A minibinder against a DUF4313 domain-containing protein from Blautia sp. AF17-9LB

The starting design was a 72-residue minibinder that sat against its target, a DUF4313 domain-containing protein from Blautia sp. AF17-9LB, through an N-terminal loop, its first strand and a helix. All structures and all gains or losses in binding were computed, and none was checked by experiment.

Target sequence: MKYKTEEVQYIKVEVKNMRTDKKYMMIVTEEDDRYDAEDGYDCDFYADHPWEGNLIDIVYGNNIDELRGNGENEGMFYMLYLAENGERIGYGCIDFDAIEETISISELEKCKDMNTTWTKDDIINALVEGDIEPTNVNIAKVITADFVQNFNDRVIELGNEMISWQVSDVFKKKGE

Starting binder sequence: MVDLFDLPKGGRLILGKSGDYHLIYRRNPETDEAEFVKYDPSTDTETILSEEEGIELFEKFLEERHAEATLQ

Folding the sequences together gives this model.
Amino acid sequence: MKYKTEEVQYIKVEVKNMRTDKKYMMIVTEEDDRYDAEDGYDCDFYADHPWEGNLIDIVYGNNIDELRGNGENEGMFYMLYLAENGERIGYGCIDFDAIEETISISELEKCKDMNTTWTKDDIINALVEGDIEPTNVNIAKVITADFVQNFNDRVIELGNEMISWQVSDVFKKKGE
Amino acid sequence: MVDLFDLPKGGRLILGKSGDYHLIYRRNPETDEAEFVKYDPSTDTETILSEEEGIELFEKFLEERHAEATLQ
Repeated sequence: MKYKTEEVQYIKVEVKNMRTDKKYMMIVTEEDDRYDAEDGYDCDFYADHPWEGNLIDIVYGNNIDELRGNGENEGMFYMLYLAENGERIGYGCIDFDAIEETISISELEKCKDMNTTWTKDDIINALVEGDIEPTNVNIAKVITADFVQNFNDRVIELGNEMISWQVSDVFKKKGE
Repeated sequence: MVDLFDLPKGGRLILGKSGDYHLIYRRNPETDEAEFVKYDPSTDTETILSEEEGIELFEKFLEERHAEATLQ
């Protein structure tokens, strides 16, 4: 659930050590020795309830490498937040592969679908660029049913090709 | 006050321990409001702090941890 109306209060509260321009905030906790493991307060409990433990660190980062740092917090527990609105997006035992997946899902949810709408105005602009008066008669000569279908088919083909180019560009140097 | 850590209901996070007390941030189990608590383990007593007092103590703990880390 997104809390757009609350995004500034969590980060802009005047707690100087919790202010950040980073995307993520990770609260690191450890087991509390006040509780007995024999009574169920063991490592698994604090992985499922890191908020019951002792806060030992606050780590800010834009990506997994910044959150990991030098790895000092391995073996501890965490709560991970979006800094922009204070939403907790993950918690558990620190496992940076799992944390990276959580971050990736959060970033993908922020991405809008790739979409573009072509409208009558695009036809008008093309007519004007070609020195043709953009009357309704001339627009109708361009936007035929056959043209619209061919246009849509070609846009799909180009879109898929562009996605393939992007995938190739991203992964073509993996042998390094 | 606004819940600084988005704690689940009944959550109770220990923000710091001093020789005389523990600073706790929790969701009050009856009112479901976030509050700072000063817990004295020697007498087993809890004192609910104002937001201003709680933040001040929390910032002191964070500054102490930061200072200790830089001495490494």

In the binder's loop, Phe5 lay against target Ile27 and Leu55, and Pro8 against target Trp51. On the strand, Leu13 and Ile14 paired their backbones with target Trp51, Gly53 and Leu55, while Lys17 formed salt bridges with target Asp32 and Asp33. From the helix, Ile55, Phe58 and Glu59 gathered around target Val15, and Leu62 met target Asn17 and Ile58. Each variant carried substitutions in the binder and was compared with the baseline, the best design up to that point.

Arg65Leu replaced a helix arginine that hydrogen-bonded to the backbone of target Leu55. The variant ranked higher and became the baseline. The leucine gave up that bond and rested against target Ile56 and Asp57, while binder Phe5 exchanged its packing against target Leu55 for Tyr81. A compact nonpolar side chain may suit this spot better than a long, charged one.

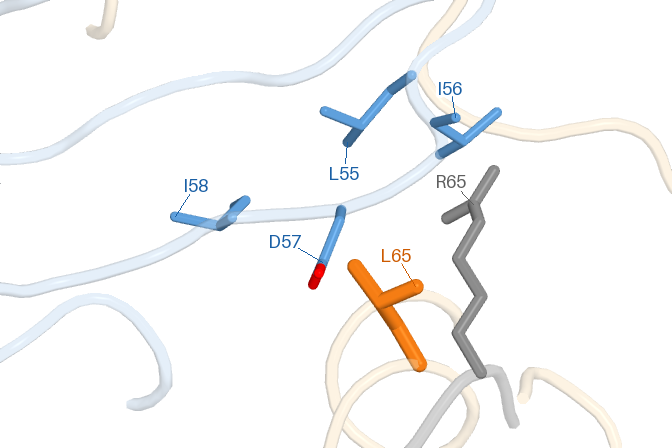
Arg65Leu, with the old side chain in gray, the new one in orange and target Leu55, Ile56, Asp57 and Ile58 in blue. Dashes in these pictures mark polar contacts in a single prediction; some don't hold up in repeat predictions, and the text doesn't count them.

Asp3Phe put an aromatic ring in place of a loop aspartate that had no stable contact with the target. It was predicted to be very harmful. The binder could no longer be placed reliably, and the contacts do not explain why.

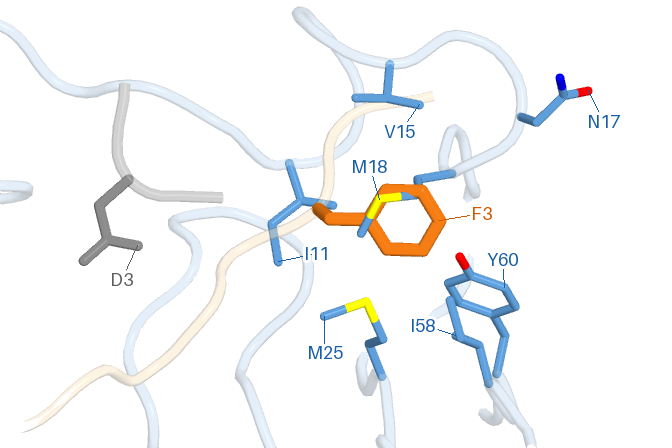
Asp3Phe superimposed on the baseline pose, near target Ile11, Val15, Met18 and Met25.

Phe58Leu shortened a helix residue that touched target Val15, Met18 and Leu55. The modelled interface deteriorated sharply. The leucine reached only Val15; binder Leu13 also lost its backbone bond to target Trp51, and binder Glu59 its packing against Val15. The ring probably bridges a hydrophobic patch too wide for leucine, helping to seat both helix and strand.

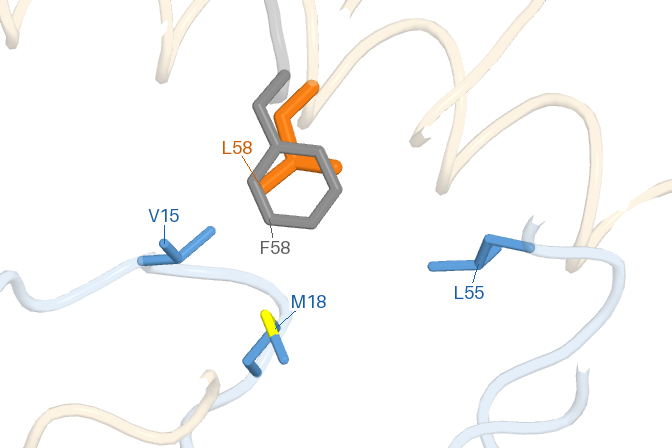
Phe58Leu beside target Val15, Met18 and Leu55.

Val2Ile/Leu13Tyr/Tyr39Trp changed the loop and two strands. Val2 had no regular partner, Leu13 lay against target Trp51 and Met79, and Tyr39 only grazed target Arg34. This variant ranked far lower, with no dependable binding geometry. Crowding by tyrosine at position 13 is a plausible cause, though that substitution was not tested alone.

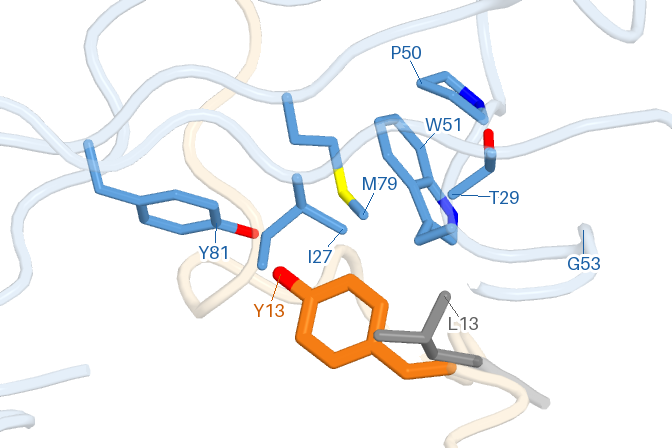
Leu13Tyr overlaid on the baseline pose, among target Ile27, Trp51, Met79 and Tyr81.

In Leu4Gly/Ile14Tyr/His66Val, the loop's Leu4 had been touching target Val15 in the baseline, the strand's Ile14 had lain against target Asp32 and Asn54, and His66 on the helix had lacked a lasting contact. The combination was predicted to bind much worse, and its placement was uncertain. Glycine may have loosened the loop, or tyrosine may have disturbed the strand pairing.

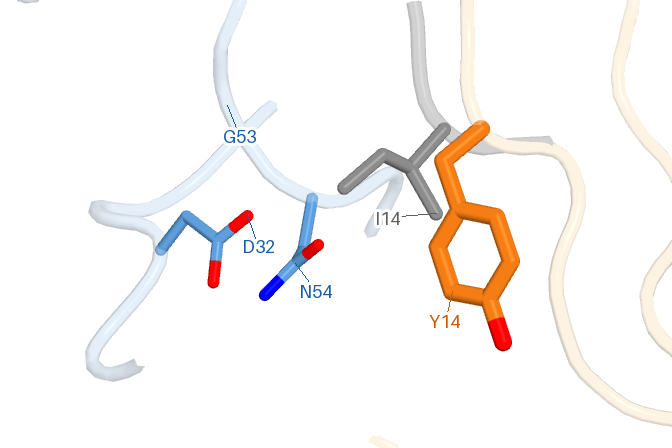
Ile14Tyr with target Asp32, Gly53 and Asn54.

Leu13Arg altered only the strand leucine that bonded to the backbone of target Trp51 and nestled against Trp51 and Met79. It ranked far worse, and no trustworthy arrangement of the complex emerged. A long, charged side chain is probably costly to bury between these nonpolar neighbours.

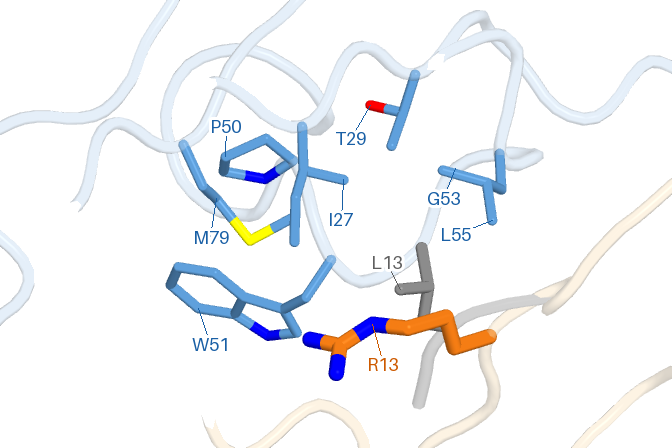
Leu13Arg among target Ile27, Trp51, Leu55 and Met79.

Val2Arg/Pro8Val/Arg27Trp replaced the loop proline resting on target Trp51, along with two residues without steady partners, Val2 in the loop and Arg27 on the second strand. The set was predicted to be strongly harmful and left the binder's position unresolved. Proline's rigidity may help shape the loop, but its part cannot be separated from the others.

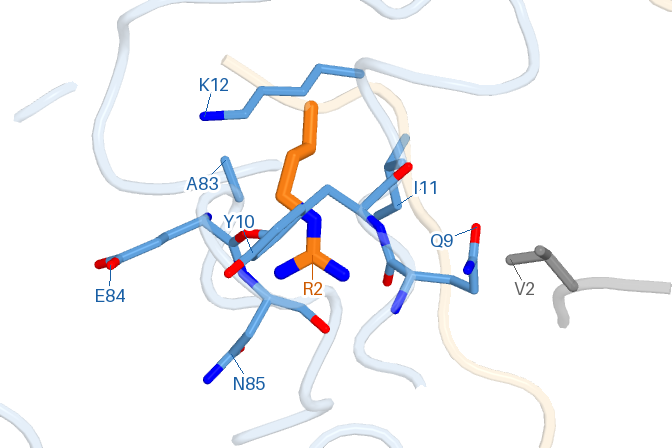
Val2Arg laid over the baseline pose, near target Gln9, Tyr10, Ile11 and Glu84.

Leu4Ile/Arg12Glu/Leu13Tyr changed the leucines facing target Val15 and Trp51 and reversed the charge of the strand's Arg12. That arginine sat near the like-charged target Arg34, hydrogen-bonded to target Tyr35, and paired its backbone with target Trp51 and Glu52. The variant ranked much lower and had no reliable pose. Any relief of charge repulsion was apparently outweighed, perhaps by the tyrosine at position 13.

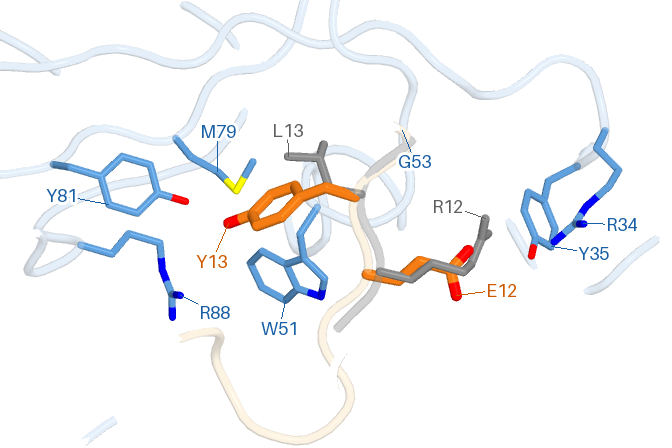
Leu13Tyr and Arg12Glu superimposed on the baseline pose, with target Arg34, Tyr35, Trp51 and Met79.

Asp3Ile/Pro8Asp/Ile55Gly involved the unengaged Asp3, the proline on target Trp51 and the helix isoleucine on target Val15. Predicted binding was far worse, and the binder found no convincing placement. Two nonpolar contact residues were removed together, and glycine tends to destabilize helices, so several causes are possible.

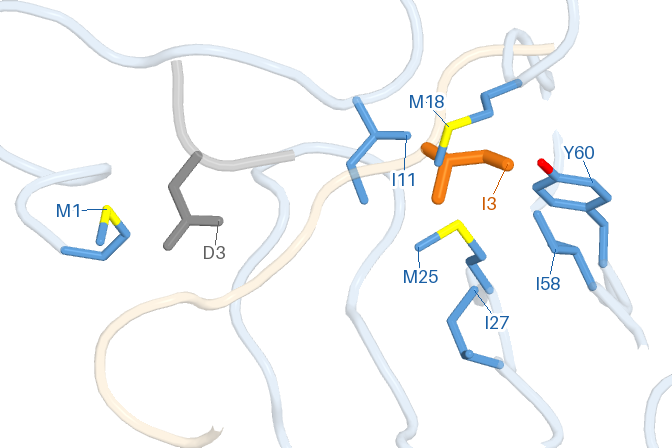
Asp3Ile overlaid on the baseline pose, near target Ile11, Met18, Met25 and Ile27.

Asp3Val/Arg12Ile/Leu62Tyr changed the same free aspartate, the arginine bonded to target Tyr35, and the helix leucine against target Asn17 and Ile58. It ranked far below the baseline, with a pose too uncertain to read. Isoleucine cannot make side-chain hydrogen bonds and tyrosine may be too bulky at position 62, but neither was examined separately.

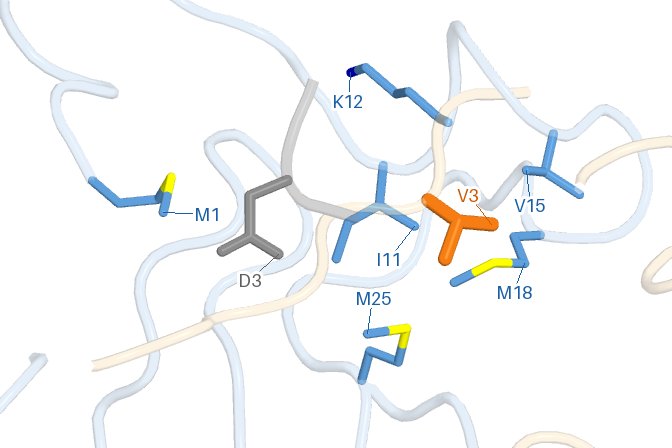
Asp3Val laid over the baseline pose, near target Ile11, Val15, Met18 and Met25.

Leu4Ile/Asp6Ala/Leu7Phe fell entirely within the loop, where Leu4 touched target Val15, Asp6 hydrogen-bonded with target Arg88, and Leu7 brushed target Trp51 and Arg88. The modelled interface deteriorated greatly. In a shifted pose, Ile4 met target Val13, Met18, Met25 and Ile27, Ala6 met target Tyr10, and Phe7 engaged target Gln9 and Trp51. Binder Phe5, however, lost its packing against target Met18 and Tyr81, which suggests that the new contacts displaced more valuable ones.

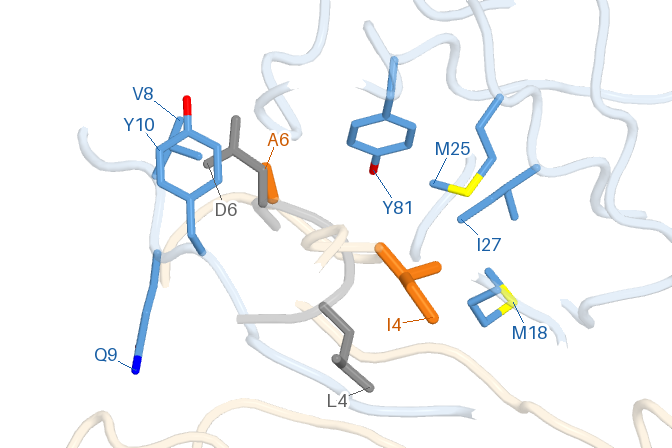
Asp6Ala and Leu4Ile with target Tyr10, Met18, Met25, Ile27 and Tyr81.

Phe5Tyr added a hydroxyl to the loop ring lying against target Met18, Ile27 and Tyr81. This was predicted to be highly harmful. The binder moved, and the tyrosine settled against target Tyr10, Met25, Tyr81, Ala83 and Gly86, hydrogen-bonding to the Ala83 backbone. Binder Asp6 lost its backbone bond to target Arg88, and binder Phe58 left target Met18. The original hydrophobic site probably accommodates a hydroxyl poorly.

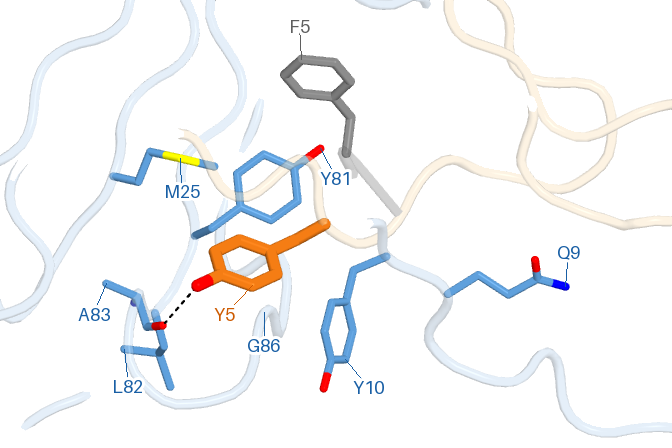
Phe5Tyr among target Tyr10, Met25, Tyr81, Ala83 and Gly86.

Val2Ala/Asp3Phe/Thr45Glu changed two loop residues and one on the fourth strand, none in steady contact with the target. The variant was predicted to bind better and became the baseline, retaining Leu65. Ala2 touched target Ile11, Phe3 lay against target Val8 and Tyr10, and Glu45 remained unengaged. Binder Asp6 traded its backbone bond to target Arg88 for one to Gly86, and binder Phe58 lost touch with target Val15. Since Asp3Phe alone had ranked far lower, its effect seems to depend on the accompanying substitutions; the smaller Ala2 may have let the loop settle differently.

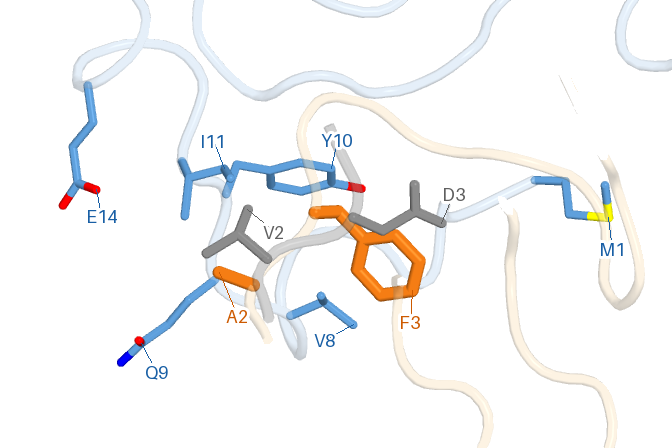
Asp3Phe and Val2Ala beside target Val8, Gln9, Tyr10 and Ile11.

Phe3Ile/Glu59Val/Leu62Tyr replaced the ring on target Val8 and Tyr10 and two helix residues. Glu59 had touched target Val15 and Lys16 and bonded to the Lys16 backbone, while Leu62 had met target Asn17 and Ile58. The result ranked much worse. The pose changed, leaving Ile3 and Val59 without stable partners and Tyr62 against target Ile58 only. Binder Ile55 also parted from target Val15, and binder Phe5 from target Met18. Losing the glutamate's bond or adding tyrosine's bulk may have unseated the helix.

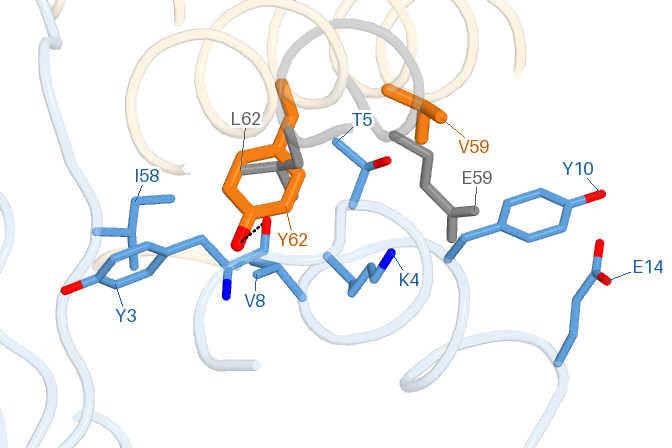
Leu62Tyr and Glu59Val with target Val8, Tyr10, Glu14 and Ile58.

Asp6Leu removed a loop aspartate that formed a salt bridge with target Arg88 and bonded through its backbone to target Tyr81 and Gly86. The variant was predicted to bind far worse and could not be positioned with confidence. Leucine cannot pair with arginine's charge, so the loop probably lost a polar anchor.

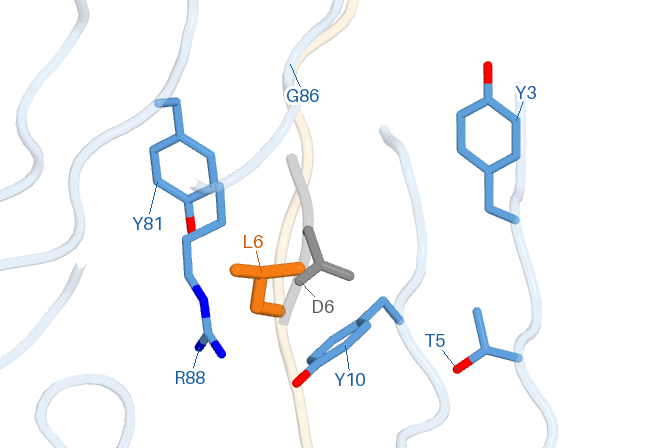
Asp6Leu near target Tyr10, Tyr81, Gly86 and Arg88.

In Phe3Leu/Arg12Asn/Phe36Leu, Phe3 had lain against target Val8 and Tyr10, Arg12 by now only skimmed target Trp51 and Glu52, and Phe36 on the third strand had no regular partner. The modelled interface improved, and all three substitutions were kept. Leu3 lightly touched target Val8, Gln9 and Ile11, Asn12 paired its backbone with target Trp51, and binder Glu59 gained hydrogen bonds to target Asn17. Binder Phe58 regained target Val15 but lost Leu55, and binder Leu65 lost target Ile56. The added hydrogen bonding may explain the gain, though no single substitution can be credited.

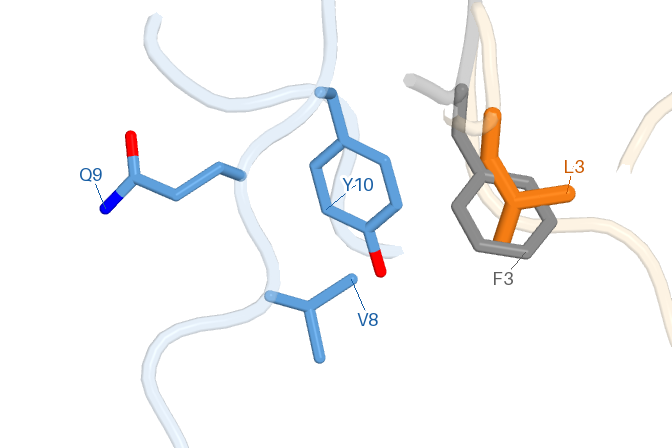
Phe3Leu beside target Val8, Gln9 and Tyr10.

That variant was the best overall and ranked far higher than the starting design, from which it differed by Val2Ala/Asp3Leu/Arg12Asn/Phe36Leu/Thr45Glu/Arg65Leu. Its interface was predicted with confidence.

Final binder sequence: MALLFDLPKGGNLILGKSGDYHLIYRRNPETDEAELVKYDPSTDEETILSEEEGIELFEKFLEELHAEATLQ

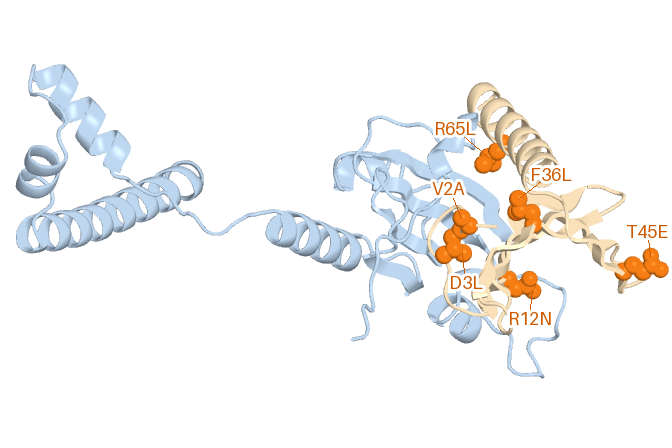
The whole final complex, with the target in pale blue, the binder in pale orange and the side chains that differ from the start as orange spheres.

Against this target, the predictions favor a binder that keeps loop, strand and helix seated together. In the loop, they favor phenylalanine at position 5, against target Met18, Met25, Ile27 and Tyr81, and aspartate at 6, paired with target Arg88. On the strand, they favor leucine at 13, against target Trp51 and Met79, with positions 12 to 14 pairing their backbones with the target. On the helix, they favor phenylalanine at 58, spanning target Val15 and Met18, and leucine over arginine at 65.

Support is less direct for Leu7 and Pro8 on target Trp51, and for Ile55, Glu59 and Leu62 along target Val15 to Met18, because these were changed only in combination; the salt bridges of binder Lys17 persisted but were never tested. The predictions argue against a hydroxyl on the ring at 5, a nonpolar residue at 6, arginine or probably tyrosine at 13, and shrinking 58 to leucine. They also caution against judging position 3 apart from its context, and against gaining new contacts at the expense of the existing anchors.